Reading a Nanobody Interface Through Sixteen Trials

The target is an EthD domain-containing protein from the fungus Exidia glandulosa.

Target sequence: MVPLVKFAIFLKRKEGLSVEAFNKQYAPSSSSHSNFSWSESHAALFKRIPIAQKNLVKYVQYHINAEASAIIGTVMPIVSFDGAAIFYARSQEELLAVFRHPEYLSVVVPDEESFIDRPASQVMVGYEEVKLESVQV

Starting binder, a nanobody, with each chain numbered sequentially from its first residue: QVKLEESGGGLVQAGGSLRLSCAASGSTSSIEVVGWFRQAPGKEREFVADILLSGDKTYYADSVKGRFTIYRDNYKNTVYLQMNSLKPEDTAVYYCNAYDDDEDKIYWGQGTQVTVSS

Predicted starting complex, target first:
């Protein structure tokens, strides 16, 4: 069994954007859906690209828990990223084909530039090896 | 189920204009993105334009920027592609698609032919 290739892209929010604006969920007291966040609108734009549908095995958004981060930060260093986008594919070539595709470049990149500081964001590439897994009820 | 129906294709002289329509019917409440793609004979299908329905944000292929405009009407069941300054290289079958976020599924229309004569 060949392990999946994983890209973990650690995201920095765009300069001048508040943490709240980056993470904003649409307030329940408003009937408008005009606000964008990377968790809702961005994911839909990315997932609907045909090459993403073909080549990605899993796409995960990692959302920062600010309260937990503040508590844990008193014990261990906390990274200075605002979230992560995590992608799994069967090979590095299939994963890179998504990020080189003209549709990704024309649609997803401009959307990211509205709320992500792309030059400040960093990528880890590798694979997962599970060492312990507990089944929850 | 979502059904998409394209219309508005036809024959036009270079420099002319056409407006394509993509009408959606069925269970459309989870559609988040509608787009247009095109395929010329012997070529791969290529991206033309997208509209994100939750805010009418639009995206275009470089080859059509400034000439094509994607938008939807006030009823939100029809998406249009206004094609201006048409060139012979715009000749293709144009397909709309719709992405249903709940199903994580892309629905395609049957296509409409656009032919631009020089």
């Amino acid at each position: 069994m060949v392990p999946l290739v994983k890209f973990a892209i650690f995201l920095k929010r765009k300069e001048g954007l508040s943490v709240e604006a980056f993470n904003k969920q649409y307030a329940p007291s408003s009937s408008s859906h005009s606000n964008f966040s990377w968790s809702e609108s961005h994911a839909a734009l990315f997932k609907r690209i045909p090459i993403a549908q073909k080549n990605l095995v899993k796409y995960v958004q990692y959302h920062i828990n600010a309260e937990a981060s503040a508590i844990i930060g008193t014990v261990m260093p906390i990274v200075s990223f605002d979230g992560a986008a995590i992608f799994y594919a069967r090979s590095q070539e299939e994963l890179l084909a998504v990020f080189r595709h003209p549709e990704y470049l024309s649609v997803v990149v401009p959307d990211e530039e509205s709320f992500i500081d792309r030059p400040a964001s960093q990528v880890m590439v590798g694979y997962e090896e599970v060492k312990l897994e507990s089944v929850q009820v | 189920q979502v059904k998409l129906e394209e219309s508005g294709g036809g024959l036009v002289q270079a420099g002319g204009s056409l407006r394509l329509s993509c009408a959606a019917s069925g269970s459309t409440s989870s559609i988040e993105v509608v787009g247009w793609f095109r395929q010329a004979p012997g070529k791969e299908r290529e991206f033309v334009a997208d509209i994100l329905l939750s805010g009418d944000k639009t995206y275009y292929a470089d080859s059509v920027k400034g000439r094509f405009t994607i938008y939807r009407d006030n009823y939100k069941n029809t998406v249009y592609l206004q094609m201006n300054s048409l060139k012979p290289e715009d000749t293709a079958v144009y397909y709309c698609n719709a992405y249903d976020d709940d199903e994580d599924k892309i629905y395609w229309g049957q296509g409409t032919q656009v032919t631009v004569s020089s």

Everything said here about structure and binding was computed from models, and none of it has been tested in the laboratory.

Trial 1. Three substitutions were made together in the starting design, which was the first current lead: leucine in place of Asp50 and phenylalanine in place of Leu52, both in CDR2, and tyrosine in place of Asp104 in CDR3. Set against the current lead, the variant was predicted to be worse, so none of the three was kept. In the lead, the binder's Asp50 formed a salt bridge with the target's Arg48, although it also sat near the like-charged Glu103. Leu52 packed against the target's Leu45, and Asp104 hydrogen-bonded to its Gln53. The variant gave no reliable model, so its new contacts are unknown. One plausible cost is that leucine, being uncharged, cannot replace the salt bridge to Arg48, but the trial does not separate the three changes.

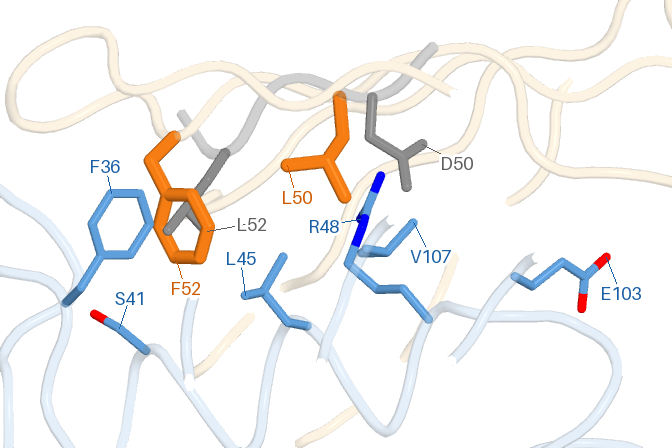
Close-up of leucine in place of Asp50 and phenylalanine in place of Leu52, with the old side chains in gray, the new ones in orange and target residues including Leu45, Arg48 and Glu103 in blue. These views use one predicted model apiece and draw its polar contacts as dashes; the text goes by what most predictions agree on, which may be fewer bonds.

Trial 2. Two CDR2 substitutions were combined: isoleucine in place of Leu52 and leucine in place of Gly55. Against the current lead, they were predicted to leave a poorer binder, and the lead stood unchanged. Leu52 had packed on the target's Leu45, while Gly55 had made no lasting contact with the target. Again the variant's modeled position was too uncertain to read. Isoleucine is as greasy as leucine but branches closer to the backbone, so side-chain shape may matter at position 52. The added bulk at position 55 could equally have been to blame.

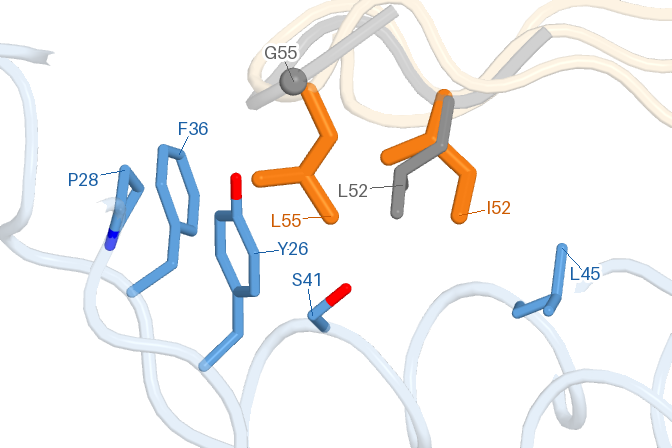
Close-up of isoleucine in place of Leu52 and leucine in place of Gly55, near the target's Phe36, Ser41 and Leu45.

Trial 3. Aspartate was introduced in place of Val33 in CDR1, along with histidine in place of Lys57 in CDR2. Seemingly, the variant's predicted affinity for the target was lower than that of the current lead, and neither change was carried forward. Val33 had packed against Ala44, Leu45 and Arg48 on the target, and Lys57 had formed a salt bridge with the target's Asp111. No dependable model showed what replaced these contacts. A charged aspartate is a poor match for the nonpolar Ala44 and Leu45, which may explain part of the loss, but the histidine change could have contributed too.

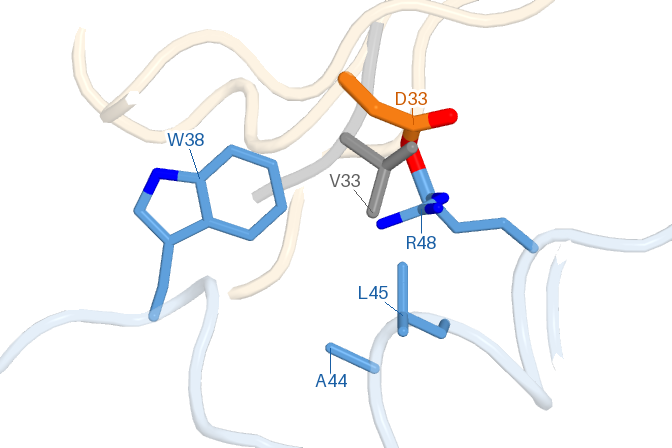
Close-up of aspartate in place of Val33, near the target's Trp38, Ala44, Leu45 and Arg48.

Trial 4. Methionine was placed at position 33 in CDR1 in place of Val33, and tyrosine in CDR3 in place of Asp104. The calculations indicated that this pair disfavored complex formation with the target, so the lead again kept its original residues. Val33 was the residue resting on the target's Ala44, Leu45 and Arg48, and Asp104 was the one hydrogen-bonded to Gln53. The variant's own contacts could not be modeled with confidence. Methionine is nonpolar, like valine, but longer, so the space at position 33 may suit a compact side chain. The tyrosine is an equally possible cause.

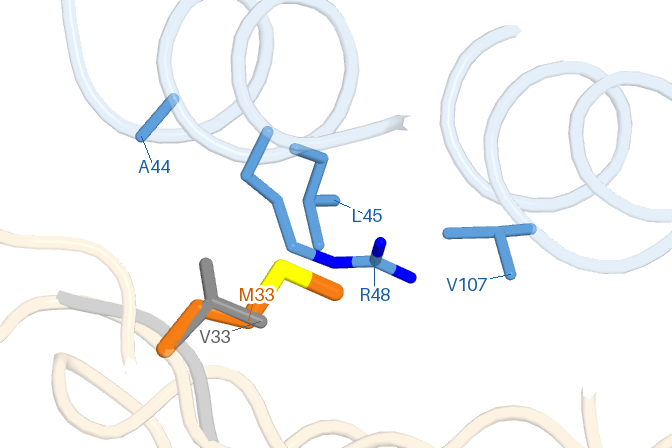
Close-up of methionine in place of Val33, with the variant laid onto the earlier design's pose, near the target's Ala44, Leu45, Arg48 and Val107.

Trial 5. Arginine took the place of Lys57 in CDR2, and asparagine took the place of Asp101 in CDR3. If the current lead were edited this way, it was predicted to bind the target more strongly, and both substitutions were carried forward. Arg57 kept the salt bridge that Lys57 had made with the target's Asp111 and also packed on Trp38. Asp101 had formed a salt bridge with the target's Lys47, whereas Asn101 made only slight contact with Glu40, Ala44 and Lys47. Elsewhere, the binder's Glu32 gained a hydrogen bond to Ser41. The larger arginine, which keeps the positive charge while reaching more surface, may account for some of the gain, though the two changes were never tested apart.

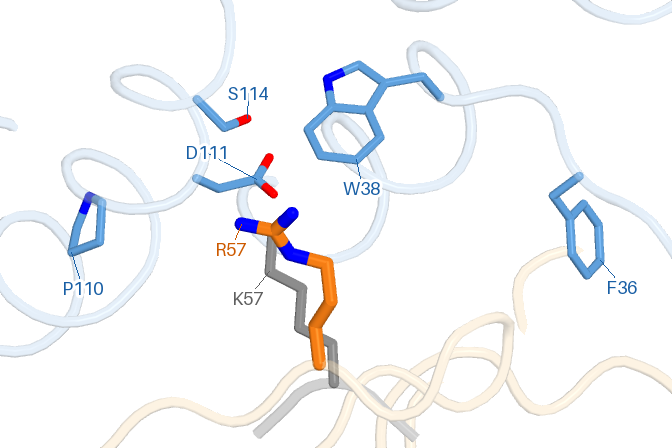
Close-up of arginine in place of Lys57, near the target's Phe36, Trp38, Pro110, Asp111 and Ser114.

Trial 6. Tyrosine replaced Leu52 in CDR2, and leucine replaced Ile106 in CDR3. Measured against the current lead, this variant was predicted to be far worse, and both changes were dropped. In the lead, Leu52 packed on the target's Ser41 and Leu45, while Ile106 packed on Arg48 and Gln53. No trustworthy model of the variant emerged to show where the new side chains went. Tyrosine is much bulkier than leucine and carries a polar hydroxyl, so it may not fit beside Leu45. The change at position 106 is subtler, but it cannot be excluded as a cause.

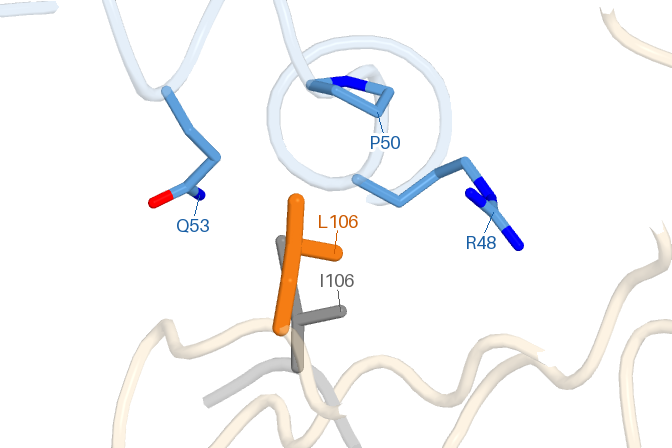
Close-up of leucine in place of Ile106, near the target's Arg48, Pro50 and Gln53.

Trial 7. Three substitutions came together: leucine in place of Glu32 in CDR1, and arginine in place of Leu53 and aspartate in place of Ser54, both in CDR2. Against the current lead, they were predicted to leave a better binder, and all three were carried forward. Glu32 had packed on the target's Phe36, Ser41 and Ala44 and hydrogen-bonded to Ser41. Leu32 gave up that bond and packed on Phe36, Glu40 and Ala44. Arg53 packed on Phe36, where Leu53 had made no steady contact. Asp54 lost the hydrogen bond that Ser54 had made to Ser41 and gained nothing lasting. A nonpolar leucine is a natural neighbor for the aromatic Phe36, which may have helped, but the trial does not divide the credit.

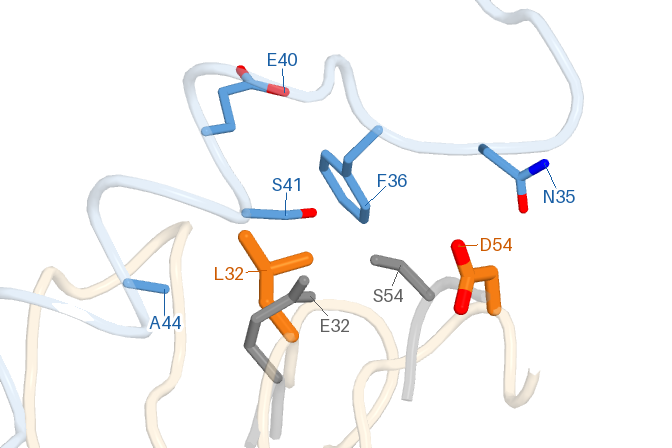
Close-up of leucine in place of Glu32 and aspartate in place of Ser54, near the target's Asn35, Phe36, Glu40, Ser41 and Ala44.

Trial 8. A single substitution was made in CDR3: aspartate in place of Asn97. Seemingly, the variant's predicted affinity was higher than that of the current lead, and the aspartate was carried forward. Asn97 had hydrogen-bonded to the target's Arg48, and Asp97 formed a salt bridge with the same residue. Around it, the binder's Glu44 gained a salt bridge with the target's Lys54, and the backbone of Phe47 gained a hydrogen bond to Glu103. Some packing on Ala44 and Ser106 was lost. The simplest reading is that a negative charge suits the positively charged Arg48 better than a neutral amide does.

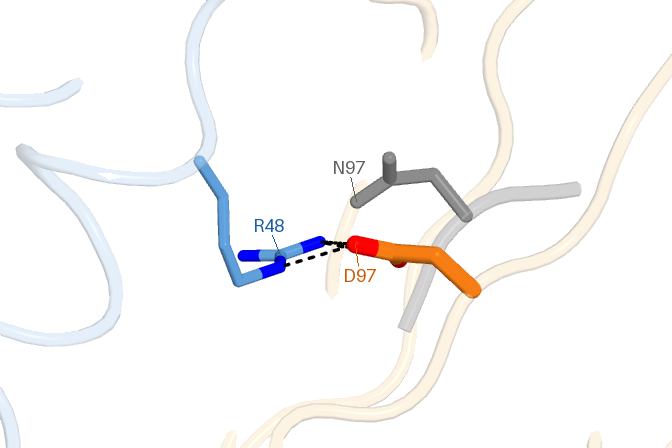
Close-up of aspartate in place of Asn97, beside the target's Arg48.

Trial 9. Threonine replaced Asp54 and phenylalanine replaced Tyr59, both in CDR2, while methionine replaced Ile106 in CDR3. The calculations indicated that the trio strongly disfavored complex formation with the target, so the lead did not change. Phe59 kept all of Tyr59's packing on the target's Leu45, Val107, Pro110 and Asp111 but lost its hydrogen bond to Asp111. Met106 still packed on Arg48, as Ile106 had, and position 54 had no steady contact before or after. The salt bridge between the binder's Glu44 and the target's Lys54 also disappeared. Phenylalanine has no hydroxyl with which to keep the bond to Asp111, a likely part of the cost, although the three changes were not separated.

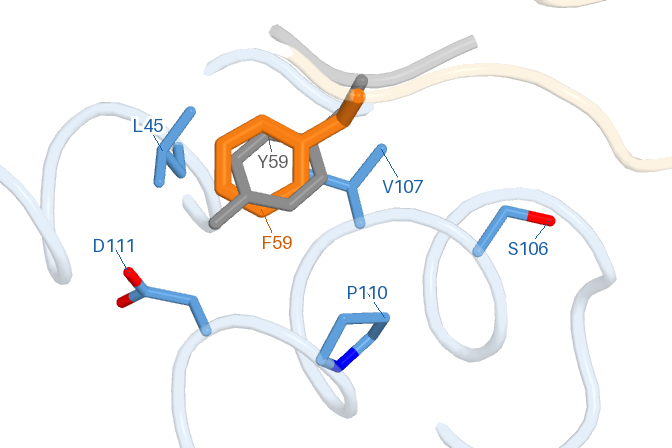
Close-up of phenylalanine in place of Tyr59, near the target's Leu45, Ser106, Val107, Pro110 and Asp111.

Trial 10. One CDR1 residue was changed: alanine in place of Leu32. If the current lead were edited this way, it was predicted to bind the target much less strongly, and Leu32 was retained. Leu32 had packed on the target's Phe36, Glu40 and Ser41, whereas Ala32 reached only Phe36. The salt bridge from the binder's Glu44 to Lys54 was lost, as was the backbone hydrogen bond from Phe47 to Glu103. Small packing gains elsewhere did not make up for this. Alanine is probably too short to fill the space that leucine occupied.

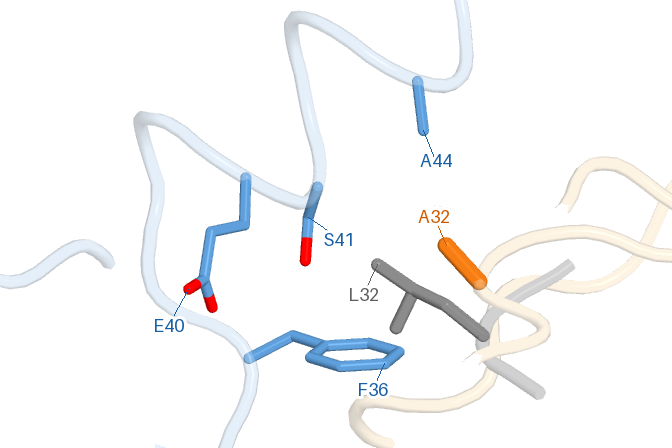
Close-up of alanine in place of Leu32, near the target's Phe36, Glu40, Ser41 and Ala44.

Trial 11. Aspartate was put in place of Leu52 in CDR2, and serine in place of Asn101 in CDR3. Compared with the current lead, the variant was predicted to be much worse, and neither change was kept. Leu52 had packed on the target's Leu45, but Asp52 had no steady contact. Asn101 had packed on Phe36, while Ser101 made only a glancing contact with Glu40. The binder's Glu46 also came near the target's like-charged Glu103. A charged aspartate cannot offer the nonpolar packing that Leu45 favors, which fits the result, though the serine may have added to it.

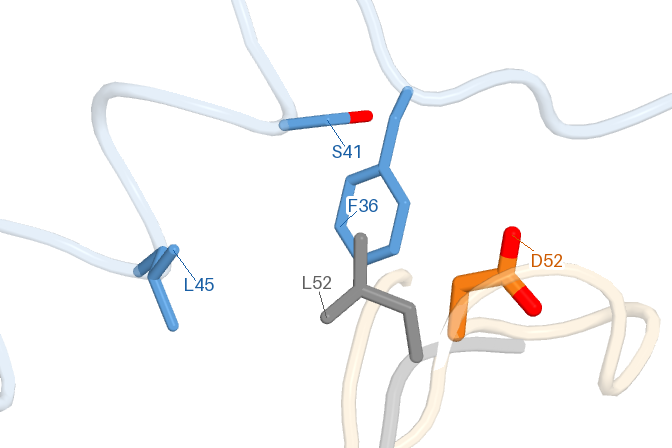
Close-up of aspartate in place of Leu52, near the target's Phe36, Ser41 and Leu45.

Trial 12. Glutamate was substituted for Asp54 in CDR2. Against the current lead, it was predicted to leave the binder essentially unchanged, and the lead kept Asp54. The aspartate had no steady contact with the target, and the longer glutamate only grazed Ser34. Leu32 regained some packing on Ala44. Both side chains are negatively charged and neither was firmly engaged, so a small effect is unsurprising.

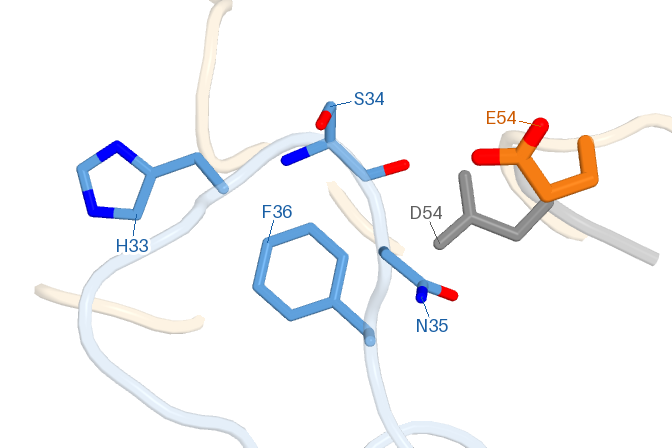
Close-up of glutamate in place of Asp54, near the target's His33, Ser34, Asn35 and Phe36.

Trial 13. Leucine replaced Ile31 in CDR1, and lysine replaced both Asn101 and Asp104 in CDR3. Seemingly, the variant's predicted affinity was far lower than that of the current lead, and all three changes were discarded. The model placed the binder differently on the target. Asp104 had formed a salt bridge with Lys47, but in the new arrangement Lys104 packed on Phe36, paired with Asp111 and hydrogen-bonded to Ser114. Lys101 lost Asn101's packing on Phe36, and position 31 had no steady contact in either model. A lysine at position 104 would repel Lys47 in the original arrangement, which may have helped to displace it.

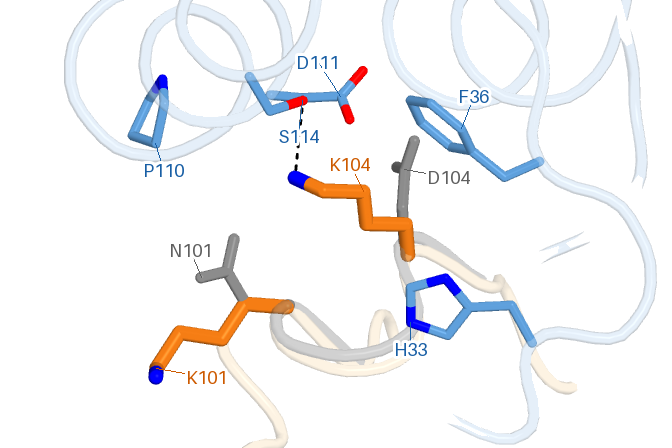
Close-up of lysine in place of Asn101 and Asp104, with the old binder laid onto the new pose, near the target's His33, Phe36, Pro110, Asp111 and Ser114.

Trial 14. Aspartate replaced Leu32 in CDR1, lysine replaced Tyr59 in CDR2, and phenylalanine replaced Tyr99 in CDR3. The calculations indicated that this combination disfavored complex formation with the target, so the lead was left as it was. Asp32 kept contact with Phe36 and hydrogen-bonded to His33 but lost Leu32's packing on Glu40 and Ser41. Lys59 formed a salt bridge with Asp111 and a hydrogen bond to the backbone of Ser41, yet gave up Tyr59's packing on Leu45, Val107 and Pro110. Phe99 kept Tyr99's packing but not its hydrogen bond to Lys47. The new polar contacts apparently did not repay the lost packing, and no single change can be blamed.

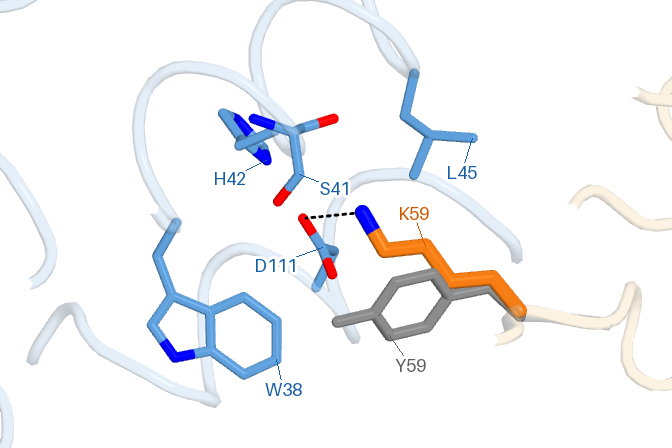
Close-up of lysine in place of Tyr59, with the old binder laid onto the new pose, near the target's Trp38, Ser41, His42, Leu45 and Asp111.

Trial 15. Phenylalanine replaced Val33 in CDR1, and lysine replaced Asn101 in CDR3. If the current lead were edited this way, it was predicted to bind the target far less strongly, and both original residues stayed. Val33 had packed on the target's Leu45 and Arg48, and Asn101 on Phe36. The variant could not be placed reliably, so its contacts cannot be described. Phenylalanine is much larger than valine and may not fit the same space, but the lysine could also have done harm.

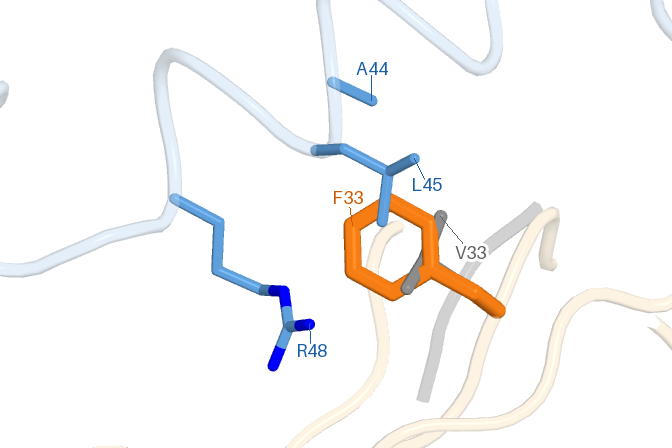
Close-up of phenylalanine in place of Val33, near the target's Ala44, Leu45 and Arg48.

Trial 16. Glutamine was substituted for Leu32 in CDR1. Relative to the current lead, the variant was predicted to be far worse, and Leu32 was kept. Leu32 had packed on the target's Phe36, Glu40 and Ser41, but Gln32 packed only on Ala44, and the whole binder shifted. The salt bridge between the binder's Glu44 and Lys54 was lost, as was Asn101's packing on Phe36. Glutamine is close to leucine in size but polar, so nonpolar character seems to matter here as well as length.

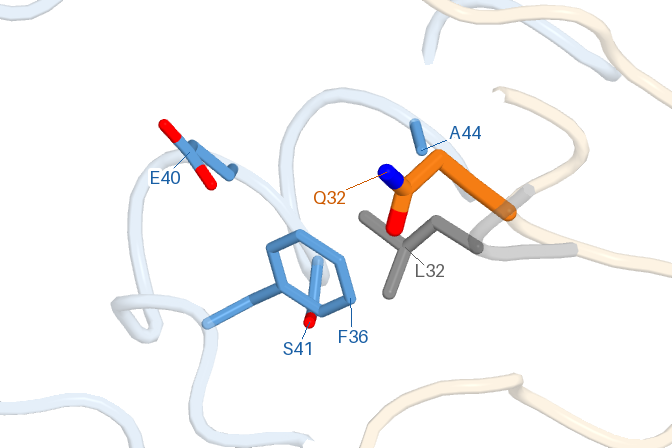
Close-up of glutamine in place of Leu32, near the target's Phe36, Glu40, Ser41 and Ala44.

The best design overall was the one reached in Trial 8. It carries Leu32, Arg53, Asp54, Arg57, Asp97 and Asn101, and it was predicted to bind far better than the starting design, with moderate confidence in its modeled interface.

Final binder sequence: QVKLEESGGGLVQAGGSLRLSCAASGSTSSILVVGWFRQAPGKEREFVADILRDGDRTYYADSVKGRFTIYRDNYKNTVYLQMNSLKPEDTAVYYCDAYDNDEDKIYWGQGTQVTVSS

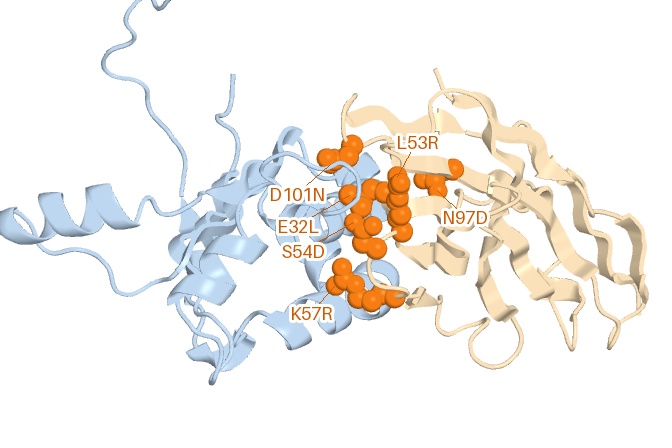
The whole final complex, with the target in pale blue, the binder in pale orange and the side chains that differ from the start shown as orange spheres.

What does this target want from a binder? The predictions favor nonpolar side chains of the right size against the target's Phe36 and Leu45. The clearest case is position 32, where leucine was favored and alanine and glutamine, each tested alone, were both far worse. Valine at 33 and leucine at 52 also look well suited. Every replacement tried there, whether larger, differently shaped or charged, accompanied a loss, but always alongside another change.

The predictions also favor matching charge with charge. Acids suit the target's positive residues: Asp97, supported by a trial of its own, and Asp50 both pair with Arg48, Asp104 pairs with Lys47, and Glu44 pairs with Lys54. At position 57, a positive side chain suits Asp111, and arginine may improve on lysine. Lysine at 104, facing Lys47, is best avoided.

Tyrosine at 59 combines packing with a hydrogen bond to Asp111, and neither phenylalanine nor lysine appeared to replace both, though each was tested in company. Isoleucine at 106 and asparagine at 101 are sensible to keep, with the same caution. Position 54 seems more forgiving, at least between aspartate and glutamate, so changes there are expected to matter less than protecting the packing around Leu32 and the salt bridges to Arg48.